The target is protein bli-3 from Sordariomycetes, possibly a single domain of it.

Target sequence: MSFSNADTGNKTADPYKAANKDNDVPVKDKVETFVNFAQKTKLAMMTTRDAKSGRLVSRAMALAATENGGVDLLFHTNTETNKTDEIDSDPHINISFINSSGDWASVSGISSVVTDRSLVKKHYSPDLKAWLGDLGDGTHDGSENDPRIGVIRVKTSSITYAVSNATVVGRVAQLAEGIVTGAPAQVNKLREISSEEVDQYRSTASV

Starting nanobody: DVQLQASGGGSVQAGGSLRLSCVASQNIENFKNMGWYRQVPGSQRERVALIESRGPYYAGSVEGRFTISRDNAKNSIYLQMNNLKPEDSAVYYCRAFNNGKYWGQGTQVTVSS

The predicted pose of the binder on its target:
Amino acid sequence: MSFSNADTGNKTADPYKAANKDNDVPVKDKVETFVNFAQKTKLAMMTTRDAKSGRLVSRAMALAATENGGVDLLFHTNTETNKTDEIDSDPHINISFINSSGDWASVSGISSVVTDRSLVKKHYSPDLKAWLGDLGDGTHDGSENDPRIGVIRVKTSSITYAVSNATVVGRVAQLAEGIVTGAPAQVNKLREISSEEVDQYRSTASV
Amino acid sequence: DVQLQASGGGSVQAGGSLRLSCVASQNIENFKNMGWYRQVPGSQRERVALIESRGPYYAGSVEGRFTISRDNAKNSIYLQMNNLKPEDSAVYYCRAFNNGKYWGQGTQVTVSS
């Protein structure tokens, strides 16, 4: 288990975090690692702020597509629910991915709801019919023309992730080395893609 | 009980600029956020820009061209619209948000090619 500790000057109180920092990793490599992980995992928890209560609320969402080299995320939504009102009222959003191996990513971003029919049709999937159902009125039929279908676009501000690149055997060796040396094991490589790095990557990747 | 008065719309050639203003009837520091929205007939209203204490946020279609700003002393927000395009033609609405949404009347922006 890893957790955040108070900063103690030039030394972190969490030596596990210090040993797993991403010194000198190129932004492109970090973005590609994140994108591959997010697309493979596909299911995410989307956290928004409920406008009336001020509470943070979450629901499961499937990644529909990515944009701008993969740093920006698209999710399907039903525009006839109250979720889009939350996004309209407070655009701050978190997207969290986690898999059964304990790899994870956290995306902070600014959300918007897009109902442009060309974008909706471009990203339509037959799976949406199972999700929405056919209401039997000839309009809300779960097809690509269903007015309930919208897209949540997440313009990413920053990303933090920990995705293991070690095999099971390699993880045992890393833990054993940590026991012998007293240095923390490097079983999860903690990486950050800052807002400046995301913005720069988006501008170059869109070319 | 919250009143928002939007103004500054008009007609302009493509590439031109306009500045929209929205004056609130109360202290705008009491809102969680304020913003500009636009709507063309037959479409849903879209958020163009939003401002809160942490800074401004923009729709991708206007980023780099539009700037939202706030003047607390005048209880006003503004939208500076530069390099206008025909697709920016719409009715623009000011909105304030706290525990509910408060809308101003629209102001028409028309951009001719």

Every structure and every outcome in this talk is computed, not measured, so binding here always means a model's prediction.

## Trial 1: Glu52Asp, Phe97Leu, Asn99Gly

Residues are numbered sequentially along each chain. The first mutation sits in the binder's CDR2 loop, the other two in CDR3. The starting design has no reliable modelled pose, so we can't say what the old residues touch.

The triple mutant is a better predicted binder and becomes the incumbent. Now there is a pose to read: binder Asp52 hydrogen-bonds to target His92, Leu97 rests against target Ala51 and Ser89, and Gly99 makes no lasting contact. An acidic side chain is a sensible partner for histidine. Glu52 was acidic too, though, so length may matter, and the three changes can't be separated.

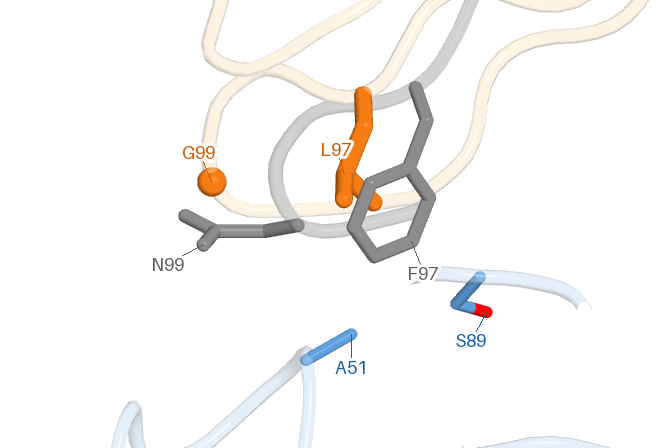
Phe97Leu and Asn99Gly in the binder, old side chains gray and new ones orange, with target Ala51 and Ser89 in blue. Throughout, dashed lines are the polar contacts of just the one model drawn; a bond that most other predictions lack is treated as absent in the text.

## Trial 2: Lys32Arg, Arg95Gly, Leu97Phe

In the incumbent, Lys32 in CDR1 forms a salt bridge with target Asp90, despite sitting near the like-charged target Arg49. Arg95 hydrogen-bonds to the backbone of target Asp88 and Ser89, and Leu97 covers Ala51 and Ser89.

This combination is predicted to diminish binding, and the incumbent stays. The model offers no dependable pose for it, so the new contacts are unknown. One likely factor is Gly95, which has no side chain to replace arginine's hydrogen bonds.

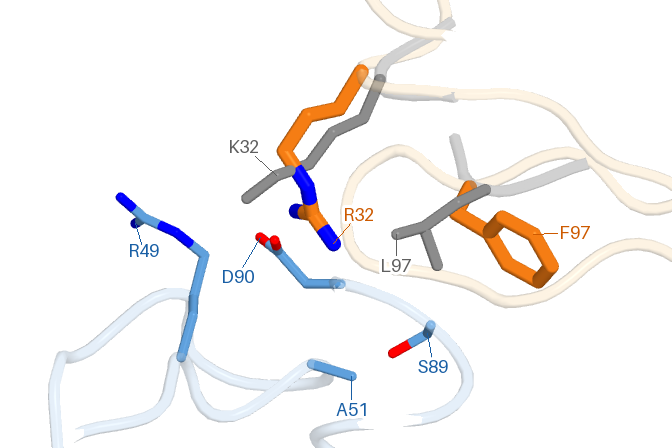
Binder mutations Lys32Arg and Leu97Phe, with target Arg49, Ala51, Ser89 and Asp90.

## Trial 3: Tyr57Ala, Leu97Met, Lys101Arg

Tyr57, in CDR2, both hydrogen-bonds to target His92 and lies against His92 and Ile110. Leu97 keeps its place on Ala51 and Ser89, while Lys101 in CDR3 pairs with target Asp85.

Predicted affinity decreases sharply, and the incumbent is kept. Again no trustworthy pose emerges. Alanine gives up both the ring and the hydroxyl of Tyr57, which probably hurts, but the other two mutations may contribute.

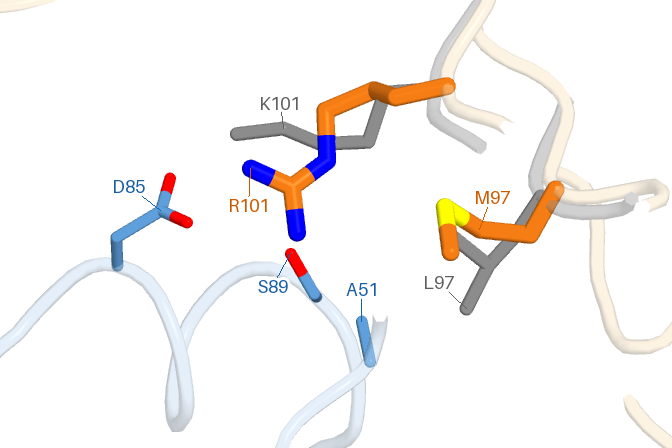
Binder mutations Lys101Arg and Leu97Met laid onto the incumbent's pose, with target Ala51, Asp85 and Ser89.

## Trial 4: Leu50Phe, Tyr57Gln, Leu97Phe

Leu50, in CDR2, packs against target Pro91. Tyr57 and Leu97 hold the contacts just described.

The variant is a far poorer predicted binder, so nothing changes hands. Its pose is too uncertain to interpret. Glutamine can still hydrogen-bond but has no aromatic ring to lay on His92 and Ile110; that is a plausible part of the loss, alongside two larger side chains at 50 and 97.

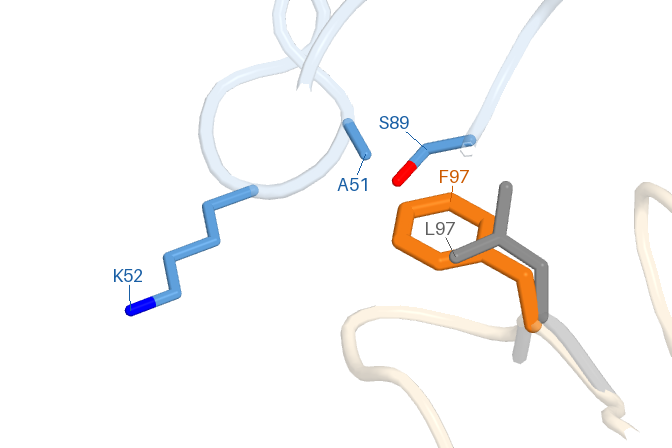
Binder mutation Leu97Phe laid onto the incumbent's pose, with target Ala51, Lys52 and Ser89.

## Trial 5: Lys32Arg, Arg95Pro

Lys32Arg returns, this time with proline at position 95. The residues at stake are the Lys32 that pairs with target Asp90 and the Arg95 that bonds to the backbone of Asp88 and Ser89.

By a wide margin, this is a poorer predicted binder, and the incumbent survives. The modelled complex is not firm enough to show new contacts. Arginine at 32 preserves the positive charge, whereas proline at 95 can't supply arginine's side-chain hydrogen bonds, so position 95 is the likelier weak point.

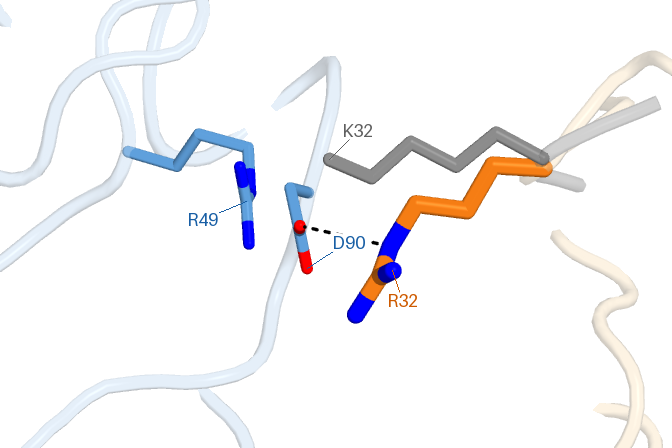
Binder mutation Lys32Arg, with target Arg49 and Asp90.

## Trial 6: Asn33Asp, Leu50Ile, Leu97Ile

Asn33, in CDR1, hydrogen-bonds to the backbone of target Ser89. Leu50 sits on Pro91, and Leu97 on Ala51 and Ser89.

The mutations are together predicted to diminish binding greatly; the incumbent remains. No pose can be trusted here either. Asp33 brings a negative charge close to a stretch of target that already holds Asp88 and Asp90, so repulsion is a reasonable suspicion. The two isoleucines can't be cleared.

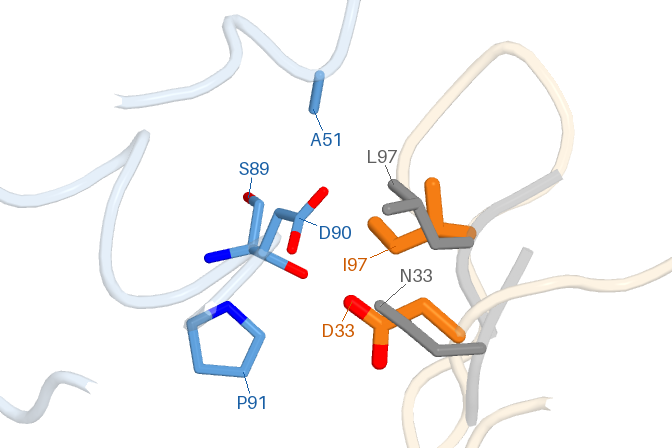
Binder mutations Leu97Ile and Asn33Asp laid onto the incumbent's pose, with target Ala51, Ser89, Asp90 and Pro91.

## Trial 7: Leu50Phe, Asp52Ser, Tyr57Phe

All three positions are in CDR2. Leu50 meets Pro91, Asp52 hydrogen-bonds to His92, and Tyr57 adds its own hydrogen bond to His92 while packing there and on Ile110.

Predicted affinity again decreases by a large amount, and the variant is dropped. The model doesn't settle on a clear pose. Phe57 keeps the ring but loses the hydroxyl, and Ser52 loses the negative charge, so both partners of His92 are probably weakened at once.

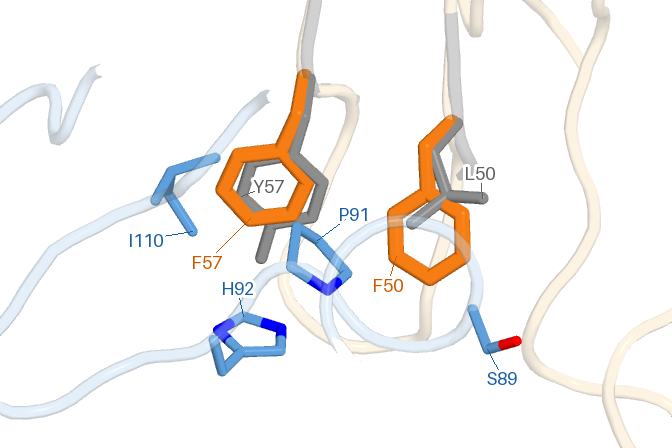
Binder mutations Tyr57Phe and Leu50Phe laid onto the incumbent's pose, with target Ser89, Pro91, His92 and Ile110.

## Trial 8: Glu29Ser, Lys32Arg

Both mutations fall in CDR1. Glu29 has no steady contact with the target; Lys32 holds its salt bridge with Asp90, beside Arg49.

This pair is a far better predicted binder, and it becomes the new incumbent. Ser29 still touches nothing consistently. Arg32 keeps the salt bridge, packs on target Arg49 and Ala51, and hydrogen-bonds to the backbone of Asp50 and Ala51. Arginine has more hydrogen-bonding groups than lysine, which likely helps it here even with Arg49 nearby. The contribution of Glu29Ser is not isolated.

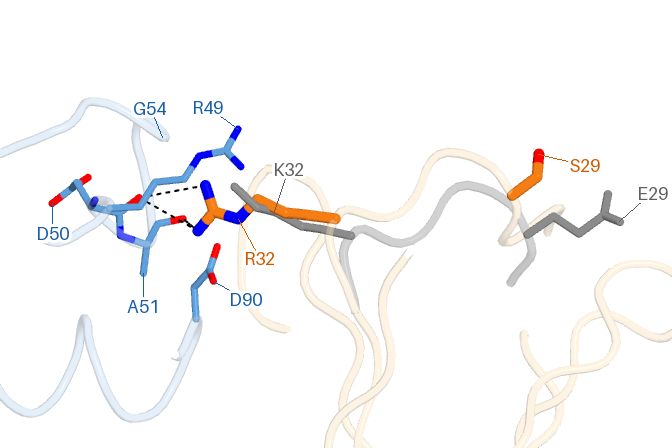
Binder mutations Lys32Arg and Glu29Ser, with target Arg49, Asp50, Ala51, Gly54 and Asp90.

## Trial 9: Arg32Asn, Tyr57Trp

Arg32 now has the contacts we have just seen. Tyr57 packs on Pro91 as well as His92 and Ile110, and still hydrogen-bonds to His92.

The double mutant is a much poorer predicted binder, leaving the incumbent in place. Its contacts can't be read with confidence. Asn32 is neutral and can't form a salt bridge with Asp90, a likely cost. Trp57 is aromatic but larger, and lacks the hydroxyl.

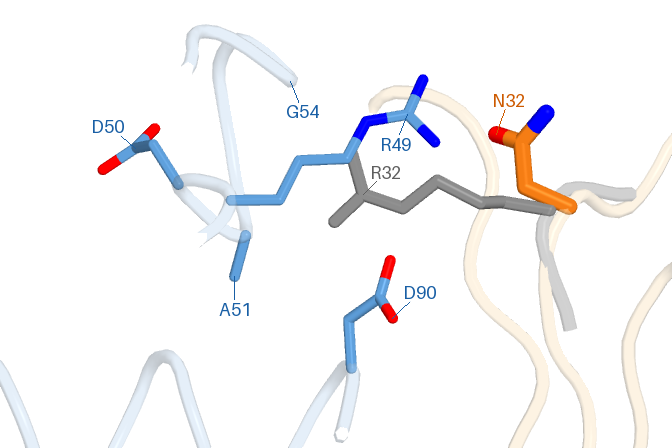
Binder mutation Arg32Asn laid onto the incumbent's pose, with target Arg49, Asp50, Ala51, Gly54 and Asp90.

## Trial 10: Arg32Asn, Arg54Asn, Arg95His

Three arginines are replaced. Arg32 is the heavily connected one; Arg54, in CDR2, only grazes His92; Arg95 hydrogen-bonds to the backbone of Ser89.

Binding is predicted to diminish severely, so the incumbent holds. Once more there is no pose worth reading. Losing positive charge beside a target region with several aspartates is the simplest explanation, with Arg32 the best-connected of the three.

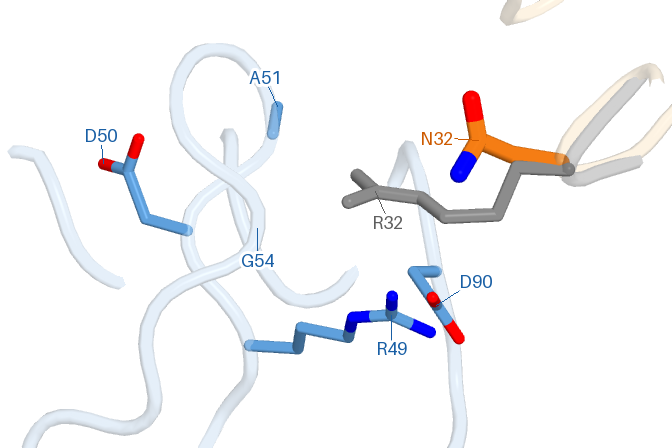
Binder mutation Arg32Asn, seen in trial 10, laid onto the incumbent's pose, with target Arg49, Asp50, Ala51, Gly54 and Asp90.

## Trial 11: Asp52Thr, Tyr57Val, Leu97Trp

Asp52 and Tyr57 both hydrogen-bond to His92, and Tyr57 also packs on Pro91, His92 and Ile110. Leu97 leans on Ser89.

The result is a far poorer predicted binder, and the incumbent continues. The variant's placement is unclear. Neither Thr52 nor Val57 restores what it replaces, a negative charge in one case and an aromatic hydroxyl in the other. Trp97 is also much bulkier than leucine.

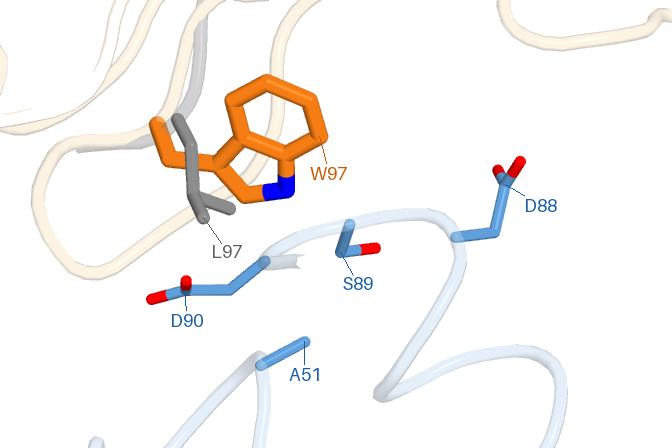
Binder mutation Leu97Trp laid onto the incumbent's pose, with target Ala51, Asp88, Ser89 and Asp90.

## Trial 12: Arg32Pro, Leu50Arg, Arg95Tyr

Arg32 pairs with Asp90 and bonds to nearby backbone, Leu50 packs on Pro91, and Arg95 reaches the backbone of Ser89.

Predicted affinity falls steeply; the incumbent is unchanged. The new interface can't be resolved. Pro32 is uncharged, so the salt bridge with Asp90 has to go, and Arg50 puts a charge where a greasy side chain had met proline. Either could matter.

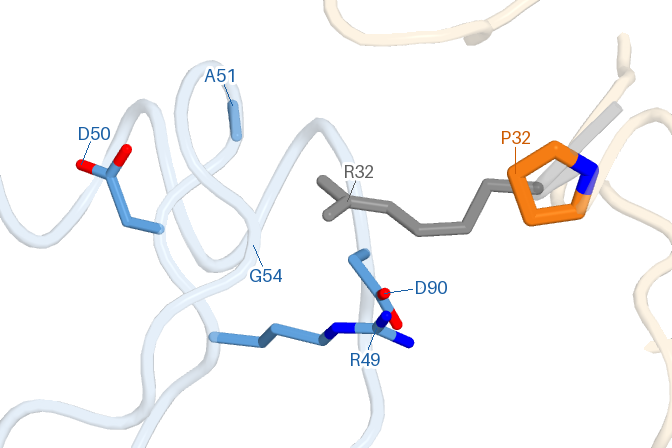
Binder mutation Arg32Pro laid onto the incumbent's pose, with target Arg49, Asp50, Ala51, Gly54 and Asp90.

## Trial 13: Arg54Asp, Tyr57Thr, Leu97Asn

Arg54 has only its light touch on His92. Tyr57 has its packing and hydrogen bond, and Leu97 its contact with Ser89.

This, too, is a far poorer predicted binder, and it is set aside. No solid pose is available. Thr57 complements the earlier Phe57: it keeps a hydroxyl but loses the ring. Asn97 is polar where leucine was hydrophobic, so the loss may be shared.

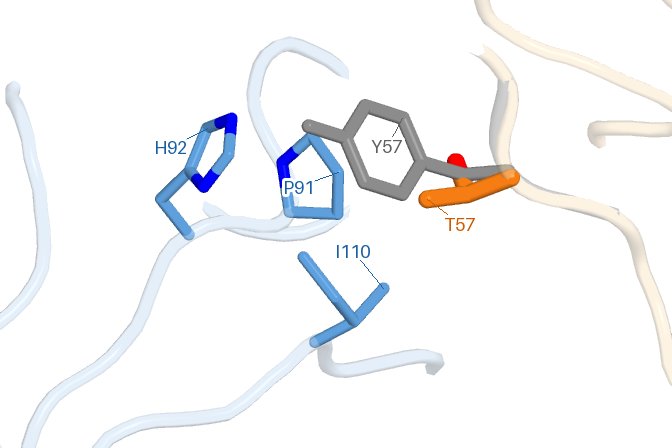
Binder mutation Tyr57Thr laid onto the incumbent's pose, with target Pro91, His92 and Ile110.

## Trial 14: Leu50Tyr, Leu97Phe

Two leucines become aromatic. Leu50 packs on Pro91 and Leu97 on Ser89.

The swap is predicted to diminish binding strongly, and the incumbent stands. The modelled pose is too doubtful to show how the rings sit. Both replacements are larger than leucine, so crowding is a fair guess, though the contacts can't confirm it.

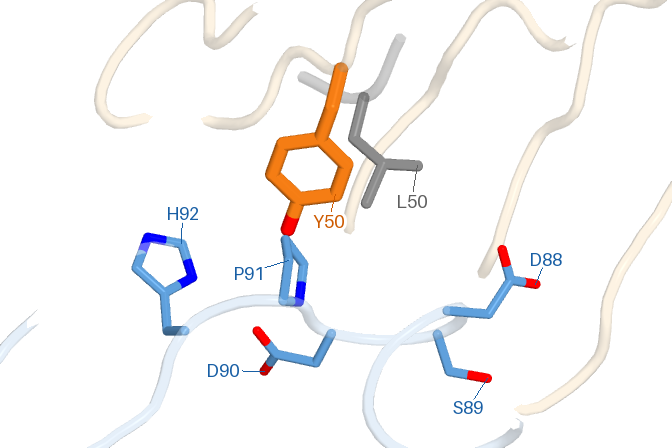
Binder mutation Leu50Tyr, with target Asp88, Ser89, Asp90, Pro91 and His92.

## Trial 15: Leu50Ile, Arg95Glu, Gly99Asn

Leu50 packs on Pro91, Arg95 hydrogen-bonds to the backbone of Ser89, and Gly99 just brushes target Lys52.

The variant is a poorer predicted binder, and the incumbent is retained. This time the pose is readable. Ile50 still packs on Pro91, and Asn99 lightly touches Ala51 and Lys52. Glu95 has no steady contact. Lys101 gains a salt bridge with Asp88, plus a hydrogen bond and packing on Ser89, yet this doesn't rescue the design. The lost Arg95 contact is the clearest likely cause.

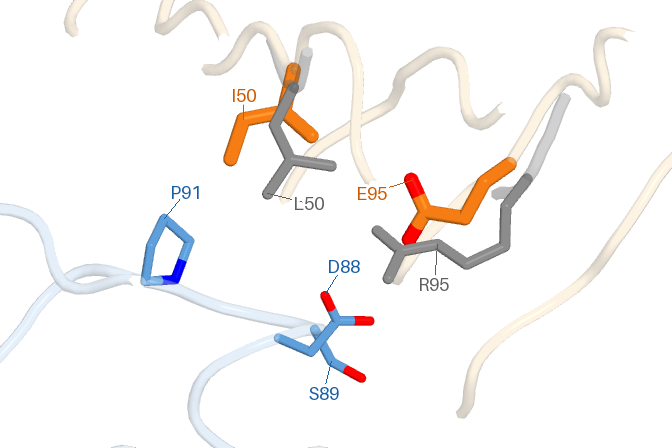
Binder mutations Leu50Ile and Arg95Glu, with target Asp88, Ser89 and Pro91.

## Trial 16: Asn30Ser, Pro56Ser, Gly100Asp

These mutations fall in CDR1, CDR2 and CDR3 respectively. None of the old residues has a steady contact with the target.

Together they make a better predicted binder, which takes over as incumbent. Ser30 and Ser56 remain without steady contacts, but Asp100 forms a salt bridge with target Lys52, and neighboring Lys101 gains a hydrogen bond to Ser89. Opposite charges make Asp100 the likeliest contributor, though the serines were never tested apart from it.

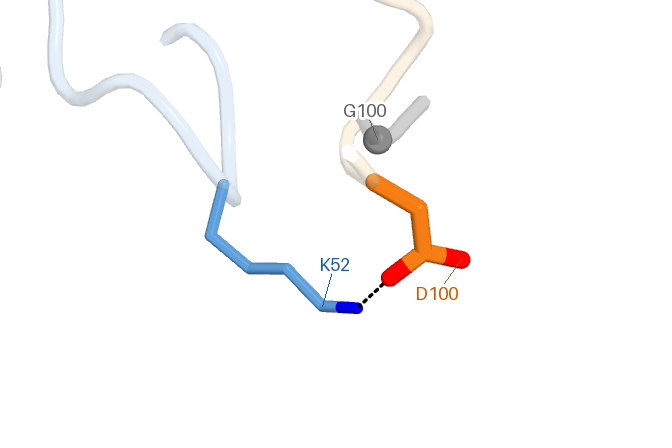
Binder mutation Gly100Asp, with target Lys52.

## Trial 17: Arg32Trp, Asp52Asn, Gly99Tyr

Arg32 packs on Arg49, bonds to the backbone of Asp50 and pairs with Asp90. Asp52 hydrogen-bonds to His92, and Gly99 skims Ala51 and Lys52.

Predicted affinity decreases heavily, and the incumbent is not displaced. No convincing pose is found. Trp32 and Asn52 each remove a charge from a contact that seems to use one, while Tyr99 adds bulk where glycine had none.

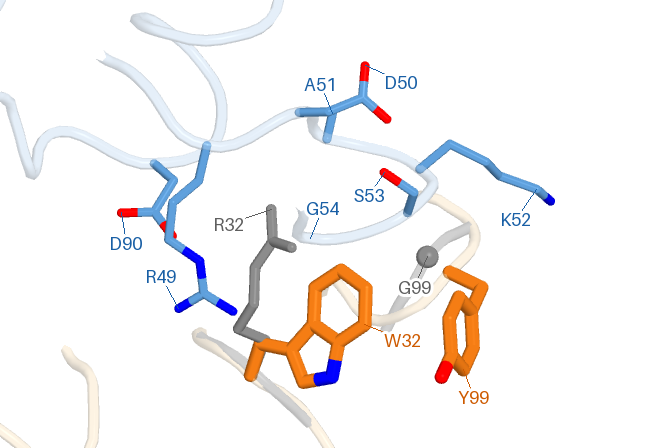
Binder mutations Arg32Trp and Gly99Tyr laid onto the incumbent's pose, with target Arg49, Asp50, Ala51, Lys52, Ser53, Gly54 and Asp90.

## The final design

The best design overall is the one from trial 16, a far better predicted binder than the start. Its modelled interface is only moderately certain.

Final nanobody: DVQLQASGGGSVQAGGSLRLSCVASQNISSFRNMGWYRQVPGSQRERVALIDSRGSYYAGSVEGRFTISRDNAKNSIYLQMNNLKPEDSAVYYCRALNGDKYWGQGTQVTVSS

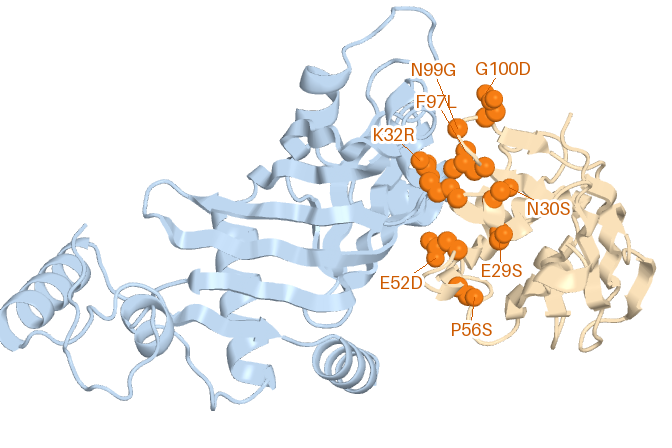
The whole final complex, target pale blue and binder pale orange, with side chains that differ from the start as orange spheres.

## What this target wants from a binder

The predictions favor a positive, hydrogen-bonding side chain at binder position 32, facing Asp90 and the backbone of Asp50. Arginine does best; asparagine, proline and tryptophan appear only in much weaker variants. Arg95 also looks valuable for reaching the Ser89 backbone, since glycine, proline, histidine, tyrosine and glutamate all came with losses.

Around His92, they favor Asp52 and Tyr57. At 57, alanine, glutamine, phenylalanine, tryptophan, valine and threonine all failed to match tyrosine, which suggests keeping both ring and hydroxyl. Leucine is the safe choice at 50, against Pro91, and at 97, against Ser89. Isoleucine at 50 can keep its contact, but has not been shown to help.

At the edge, Asp100 suits target Lys52, and Lys101 suits Asp85. Framework residues join in as well: Arg47 and Tyr37 bond to target backbone, and Glu63 pairs with Lys155. These were never varied, so they are best left alone.

The things to avoid are losing charge at 32 or 52, adding negative charge near Asp88 and Asp90, and adding bulk at 97 or 99. Most of these mutations were tried in combination, so each lesson is a lead to test singly, not a settled rule.